# Editing a helical minibinder against a HutD family protein

The binder covers a patch of strands and adjoining loops on a HutD family protein from Enterobacterales. Hydrophobic side chains lie in the middle of this surface, with polar and charged groups around the rim.

Target sequence: MRRVFSLQSLPVSRWRNGGGETREIISFPPDAADFAWRASIATIACDGPFSTFNGVDRTITLLNGSPVLLHGATCEHRLLPEVPWAFAGEWALEASLQGNEPSQDFNVMTRRGEWRAQADVVTEAVVSEHGVAWVLAGKWHIAGDTRLDAQQGAWWVDHTTLLQPDSSDARLLFVRLTRVL

Starting minibinder, 64 residues: MMTNFQRVAREFLEILRERNGQNYDFDDSVDEDEFFDSLDYSGMSDDDLEFLEDLRQYMRRQRQ

Computed backbone of the complex, before any changes:
Amino acid sequence: MRRVFSLQSLPVSRWRNGGGETREIISFPPDAADFAWRASIATIACDGPFSTFNGVDRTITLLNGSPVLLHGATCEHRLLPEVPWAFAGEWALEASLQGNEPSQDFNVMTRRGEWRAQADVVTEAVVSEHGVAWVLAGKWHIAGDTRLDAQQGAWWVDHTTLLQPDSSDARLLFVRLTRVL
Amino acid sequence: MMTNFQRVAREFLEILRERNGQNYDFDDSVDEDEFFDSLDYSGMSDDDLEFLEDLRQYMRRQRQ
Repeated sequence: MRRVFSLQSLPVSRWRNGGGETREIISFPPDAADFAWRASIATIACDGPFSTFNGVDRTITLLNGSPVLLHGATCEHRLLPEVPWAFAGEWALEASLQGNEPSQDFNVMTRRGEWRAQADVVTEAVVSEHGVAWVLAGKWHIAGDTRLDAQQGAWWVDHTTLLQPDSSDARLLFVRLTRVL
Repeated sequence: MMTNFQRVAREFLEILRERNGQNYDFDDSVDEDEFFDSLDYSGMSDDDLEFLEDLRQYMRRQRQ
């Protein structure tokens, strides 16, 4: 299974507190009750707490907007643009915007013990059997001849997929997903 | 040291090893034709065969 998506095509869920919105990319398997892994793009418009997720590993990447300071009893970490950061879903974190612009963030969640995610920013061709990708800069091809540009990405499961750069400025957020045992 | 082709080919062979338990020897001196000729296609899925065609197309683009 392989799908291309654009930011504008994603369903939007606005937060009850009015402090942001979430655009869901995928919740795998396509079962609304319990995910094995999921990907989304969030817009954080106000300071506030992150939701907690027991038994979940998370990876967050700042795409654009204000830097975000994440702080709690277990850590303090500043999200920098295009630098993925992994943390436990059980951590109670507060987000503080370090500027006046909303923050746009790429999120991947995996059920601990079932799936593992590794996120990297890449400029060269990559391949995996499962993954999620987001174009940060330039032009990309997925598979043979399908093009991805700014504000586009793709996900794939059980479908060995090649992504390749097609411009000198190409950068891709590449999230490799692997099944655990 | 490794070309983009060699790196991608090595990653694909690792995917096959993890899936099927089969070991493929990959030598950095192996050219594109030798790589494709050395594969055992009998165990590959349609998706693996599609990836191999995608890799051939990628290599054609690199030669321009």

All structures and binding effects here are computed estimates that still need experimental confirmation.

In the starting design, binder helix 1 runs along target residues A125 to E129, while helix 3 lies against the target's H159 to Q164 stretch and its A143/G144 loop. Each candidate is built on the current lead, meaning the best design so far, and compared with it. Edits always refer to binder residues.

## 1. R19Y

By the model's reckoning, the R19Y variant is a far weaker binder than the current lead. R19, on helix 1, forms a salt bridge with target E129 and a hydrogen bond to target T160. Tyrosine replaces that flexible, charged side chain with a rigid, neutral ring. The variant cannot be placed reliably on the target, so a poor fit of the ring is only a guess at the cause.

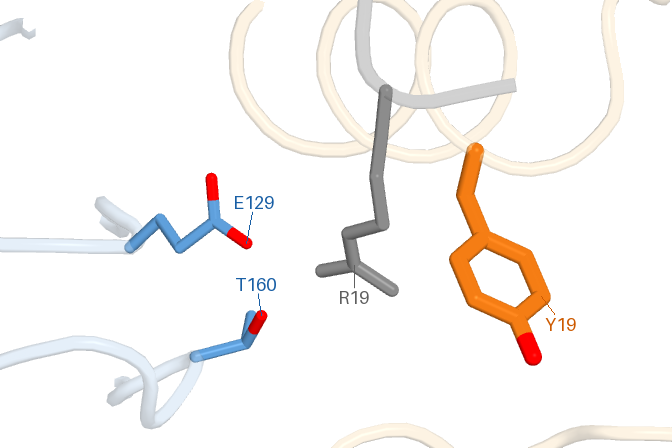
R19Y, overlaid on the earlier design's pose, with the old side chain in gray, the new one in orange and target E129 and T160 in blue. These views use one predicted model apiece and draw its polar contacts as dashes; the description keeps to bonds found in a majority of the models.

## 2. R19H

Predicted binding affinity following R19H turns out about unchanged, so the starting design remains the current lead. Histidine hydrogen bonds to target E129, giving up arginine's salt bridge and its bond to T160. Elsewhere, binder D47 loses its hydrogen bond to target H159, and binder R61 gains contact with target H141. A polar link to E129 may be enough here, even without a full positive charge.

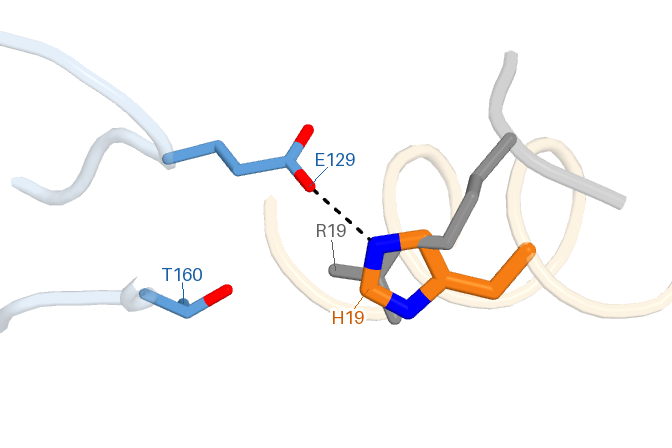
R19H beside target E129 and T160.

## 3. I15H

The modelled interaction between the target and the I15H variant suffers badly. On helix 1, I15 rests against target S128 and E129. Histidine instead hydrogen bonds to E129 and T160 and leans on the latter. Around it, binder R19 loses its salt bridge, and binder V8 and F12 lose contact with target A125 and T160, respectively. The new hydrogen bonds apparently cannot pay for disturbing the neighbors.

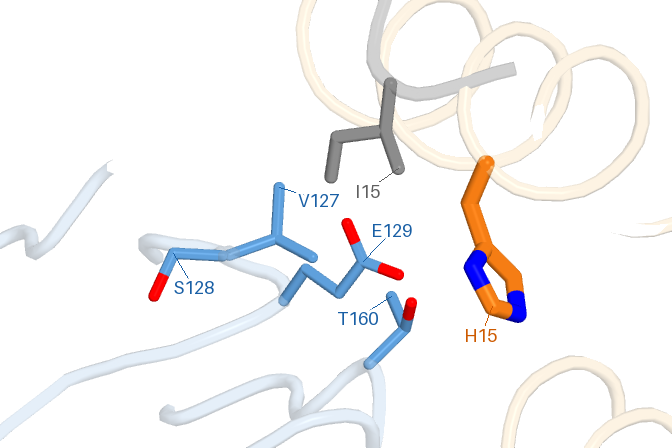
I15H with target V127, S128, E129 and T160.

## 4. F12V/Q57K

Engagement of the target by the F12V/Q57K variant is predicted to wane. The F12 ring reaches from helix 1 to target T160, whereas the shorter valine only grazes target V127. On helix 3, Q57 just brushes target G144, and lysine finds no lasting partner. Binder V8 also loses target V127, and binder D47 its hydrogen bond to H159. Removing the ring is a plausible cause, but neither edit is tested alone.

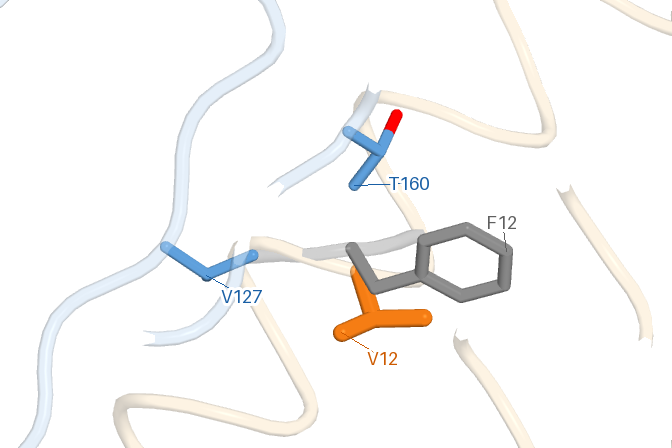
F12V near target V127 and T160.

## 5. Y58F

The model rates the Y58F variant about as good a binder as the current lead, and tyrosine stays. Either ring at this helix 3 position lies against target A125, L162 and Q164, which suggests that the hydroxyl adds little. The hydrogen bond from binder D47 to target H159 drops out with no evident net cost.

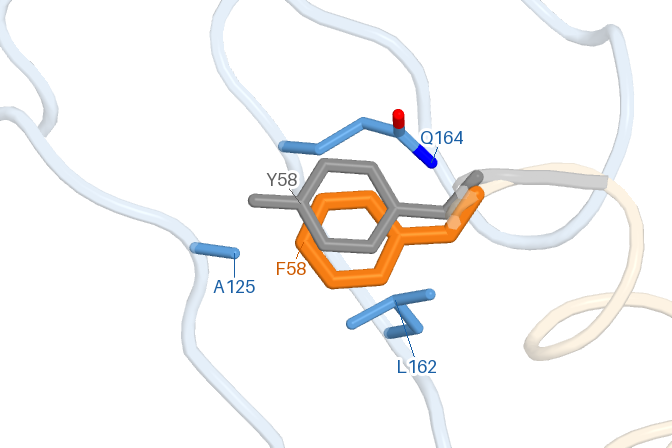
Y58F with target A125, L162 and Q164.

## 6. D47N

Computed affinity following D47N turns out higher, and this candidate becomes the current lead. D47, on helix 3, sits against target H159 and hydrogen bonds to it. Asparagine keeps those contacts and adds a hydrogen bond to the backbone of target D158.

The side chains are similar in size, but the amide can donate a hydrogen bond, which a carboxylate cannot. Removing a negative charge beside the acidic D158 may also help.

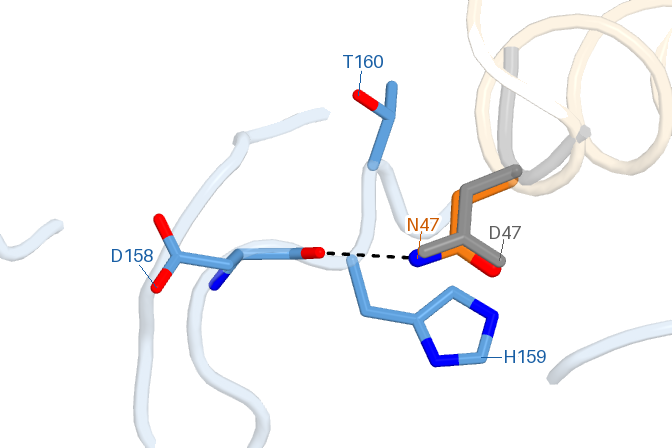
D47N beside target D158, H159 and T160.

## 7. N4Q

The predicted interaction between the target and the N4Q variant is essentially unaffected, so the edit is not kept. N4, early in helix 1, touches target E124. Glutamine, longer by a methylene, holds that contact and also hydrogen bonds to the backbone of target A125. The cost of ordering a more flexible side chain may cancel the gain.

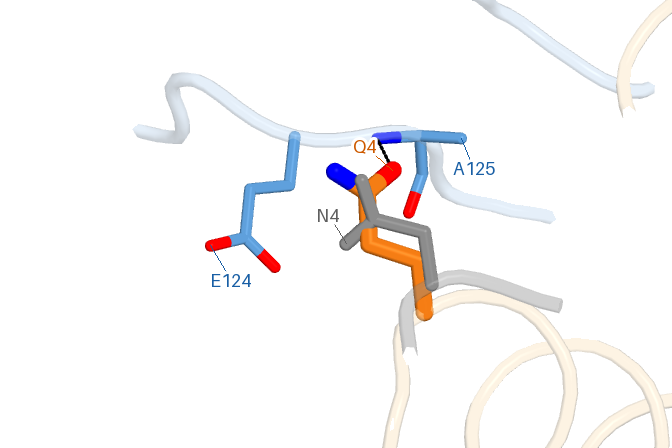
N4Q with target E124 and A125.

## 8. L55K

Engagement of the target by the L55K variant falls sharply in the model. L55, on helix 3, makes only glancing contact with target L162, and the lysine variant has no dependable bound arrangement to inspect. So light a contact does not explain the loss. Leucine may support the binder's own core, or lysine may bring a charge too near the target's hydrophobic patch.

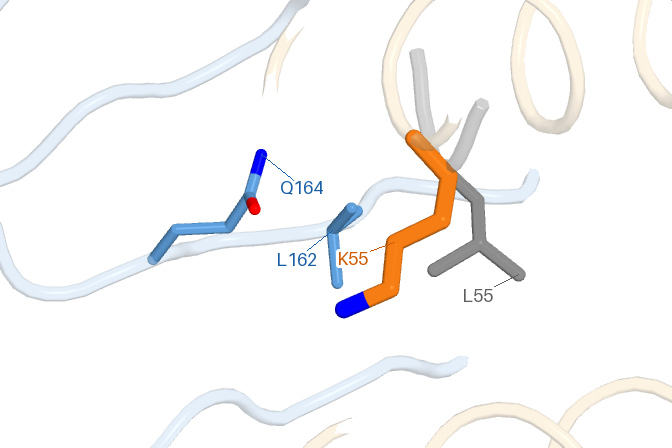
L55K near target L162 and Q164.

## 9. E11Y

By the model's estimate, the E11Y variant is a weaker binder than the current lead. From helix 1, E11 lies across target V127 and forms a salt bridge with target R176. Tyrosine keeps the V127 contact, extends to target S128 and hydrogen bonds to the E129 backbone, but the salt bridge is gone. That charge pair seems to be worth more than the added contacts.

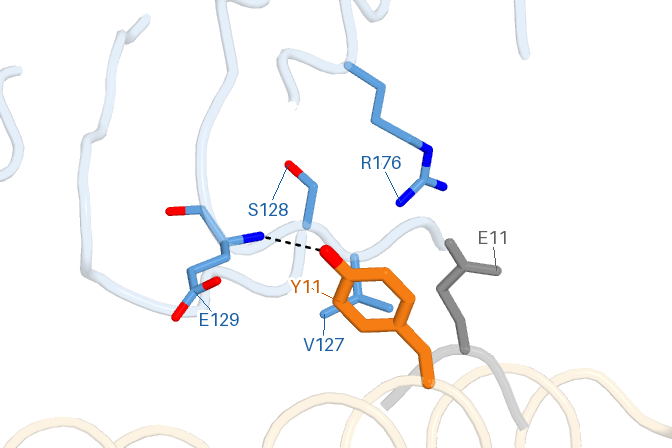
E11Y among target V127, S128, E129 and R176.

## 10. F51Y

Expected affinity following F51Y comes out lower. F51 projects from helix 3 into the center of the site, against target V127, T160 and L162, and tyrosine meets the same residues. Binder D48 loses the hydrogen bond it makes to T160 in the current lead, although binder R61 gains a salt bridge with target D145. A hydroxyl is costly to strip of water and may be unwelcome in this largely nonpolar spot.

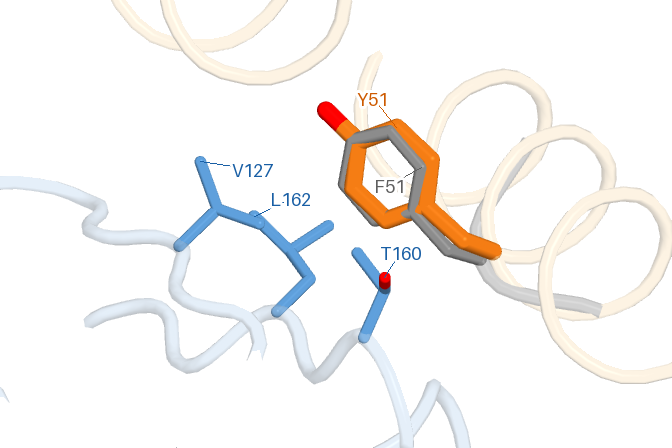
F51Y against target V127, T160 and L162.

## 11. N47T/D54M

The computed interaction between the target and the N47T/D54M variant suffers heavily. Both edits remove hydrogen bonds made by helix 3. Threonine still touches target H159 but no longer bonds to it or to the D158 backbone. Methionine keeps D54's contact with target A143, trading the hydrogen bond to the G144 backbone for packing against G144 and L162.

Binder N4 also loses target E124, and binder V8 and Y58 lose A125. The polar anchors may help seat the whole binder, though the blame cannot be divided between the edits.

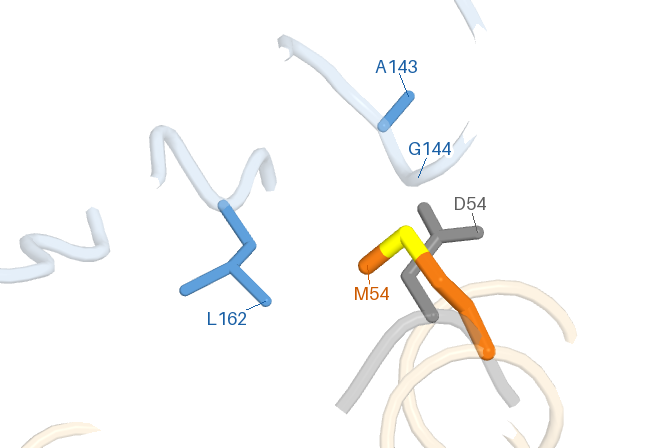
D54M with target A143, G144 and L162.

## 12. V8L

Engagement of the target by the V8L variant is predicted to intensify, and V8L joins D47N in the current lead. V8, on helix 1, contacts target A125, V127 and L162. Leucine retains them all and reaches V126 too. The longer side chain probably fills the space over these strands more fully, outweighing the lost contact between binder N4 and target E124.

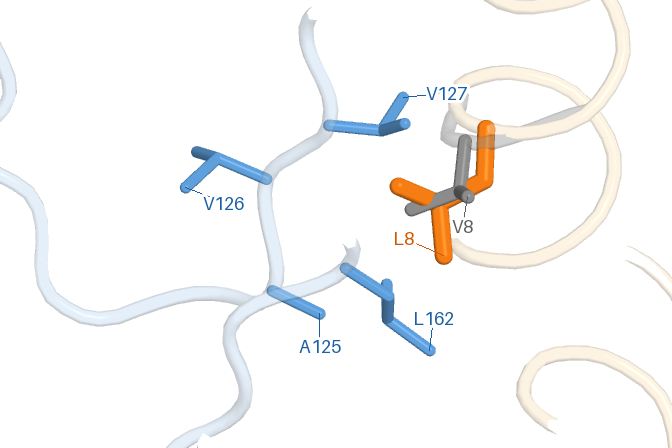
V8L with target A125, V126, V127 and L162.

## 13. Y58F

As the model has it, the Y58F variant binds about as well as the current lead, which now carries L8 and N47. Both rings rest on target A125 and Q164. The hydroxyl again looks dispensable, but removing it offers no clear advantage, so Y58 stays.

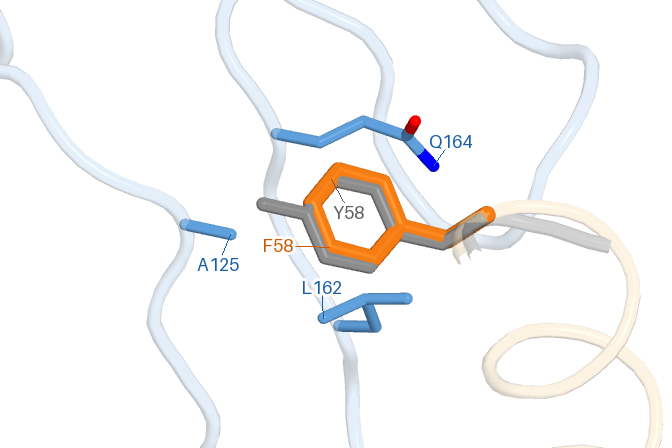
Y58F beside target A125, L162 and Q164.

## 14. E14R/F51M

Modelled affinity following E14R/F51M turns out lower. Position 14, on helix 1, has no persistent target contact as either residue. M51 meets target V127, T160 and L162, just as F51 does, but binder N47 loses its hydrogen bond to the target's D158 backbone, and binder E50 its bond to H159. A flexible methionine may brace helix 3 less well than a ring, although an indirect effect of the charge reversal at 14 cannot be excluded.

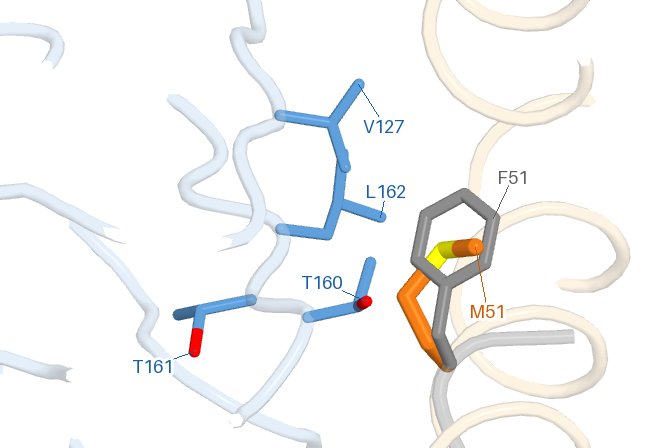
F51M with target V127, T160, T161 and L162.

## 15. D28E

The interaction between the target and the D28E variant is expected to be largely unaffected, and D28 is retained. This position lies in a binder loop, where neither residue holds a contact with the target. Lengthening the side chain while keeping its charge presumably changes little at the interface.

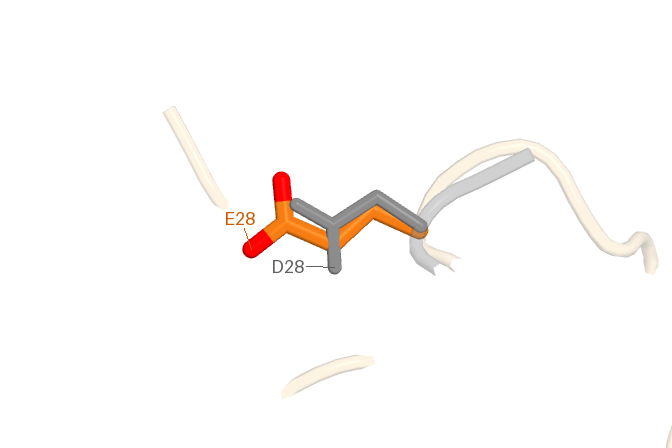
D28E, with no target residue close enough to be drawn.

## 16. D54L/Y58F

Predicted engagement of the target by the D54L/Y58F variant wanes. Leucine lies against target A143 and G144 but cannot reproduce aspartate's hydrogen bond to the G144 backbone. F58 now only skims target Q164, and binder E50 loses its hydrogen bond to target H159.

Y58F alone is about neutral on this same lead, which points to D54L, by itself or in combination. As with candidate 11, a hydrophobic residue seems a poor substitute for the polar contact at 54.

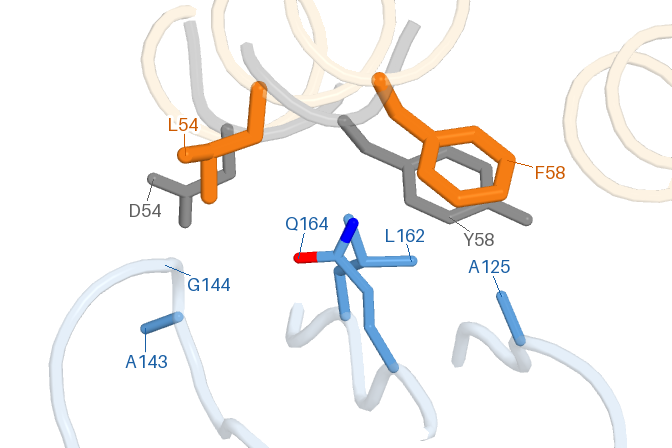
D54L/Y58F with target A125, A143, G144, L162 and Q164.

## 17. R7N/R17N

By the model's reckoning, the R7N/R17N variant is a stronger binder than the current lead, and both helix 1 edits are carried forward. Before the change, R7 forms a salt bridge with target E124 and a hydrogen bond to the A125 backbone. N7 keeps no regular target contact, and position 17 has none before or after.

Binder N4 takes over, touching E124 and bonding to the A125 backbone, while binder N47 loses its bond to target D158. Removing the long arginine may let N4 settle in, but these contacts do not clearly explain the gain, and neither edit can be credited alone.

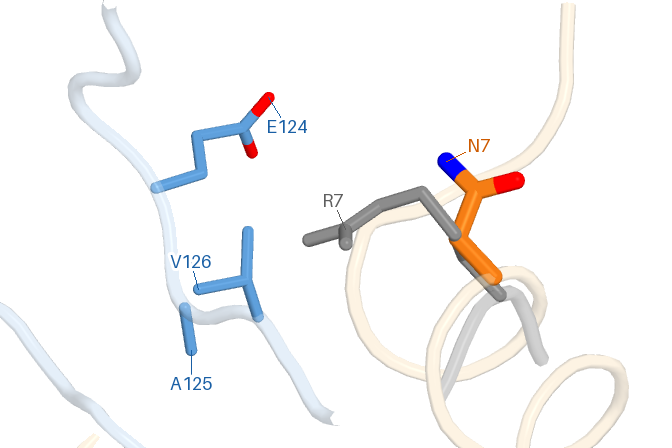
R7N near target E124, A125 and V126.

## 18. Y58F

Computed affinity following Y58F comes out about the same, and the current lead keeps its tyrosine. Phenylalanine preserves the packing against target A125 and Q164. Even with helix 1 altered, the ring appears to be the useful part of this residue.

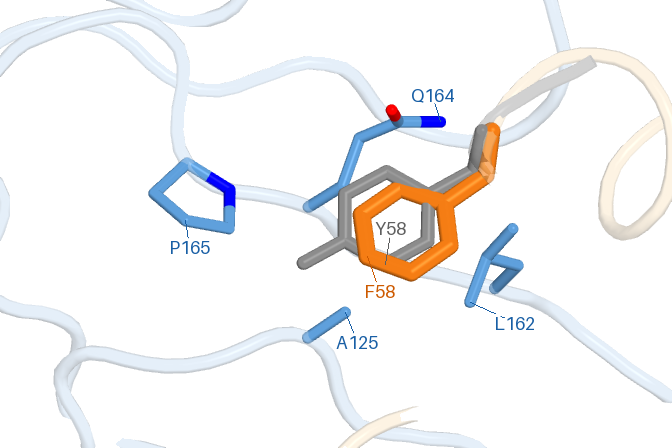
Y58F with target A125, L162, Q164 and P165.

## The best design

The best design overall is R7N/V8L/R17N/D47N. It is predicted to bind far better than the starting design, and its interface is modelled with confidence.

Final sequence: MMTNFQNLAREFLEILNERNGQNYDFDDSVDEDEFFDSLDYSGMSDNDLEFLEDLRQYMRRQRQ

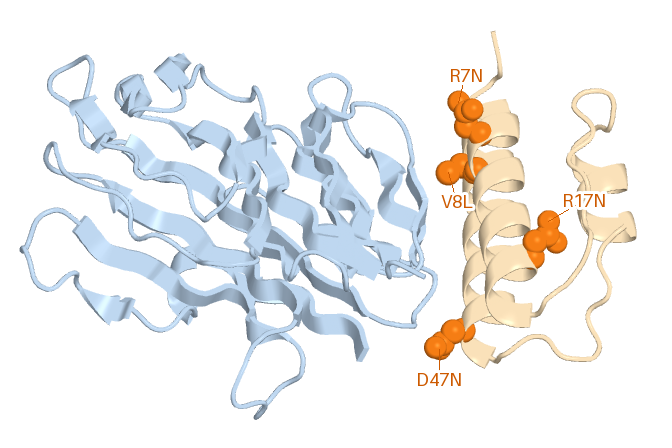
The final complex, with the target in pale blue, the binder in pale orange and the side chains that differ from the start as orange spheres.

## What this target wants from a binder

The predictions favor a hydrophobic center over target V127 and L162, with leucine at binder position 8 and phenylalanine at 51. Binder F12 and I15 extend the packing toward target T160, S128 and E129. Position 58 supplies an aromatic ring against target A125 and Q164, and either tyrosine or phenylalanine serves.

Around the rim, they favor matched polar groups. Binder E11 and E50 pair with target R176 and R2, while arginine or histidine at 19 meets target E129. A neutral amide at 47 suits the target's H159 loop better than a carboxylate. Binder N4 and D54 hydrogen bond to the target backbone at A125 and G144, and binder D48 and R61 bond to target T160 and Q164. Positions 48, 50 and 61 are never edited, so their preferences are untested, and the asparagines at 7 and 17 are supported only as a pair.

The predictions argue against tyrosine at 11, 19 or 51, histidine at 15 and lysine at 55. Paired edits suggest, less firmly, avoiding valine at 12, threonine at 47, methionine at 51 and hydrophobic replacements at 54. On this surface, added bulk is favored where it extends nonpolar packing and leaves the surrounding salt bridges and hydrogen bonds in place.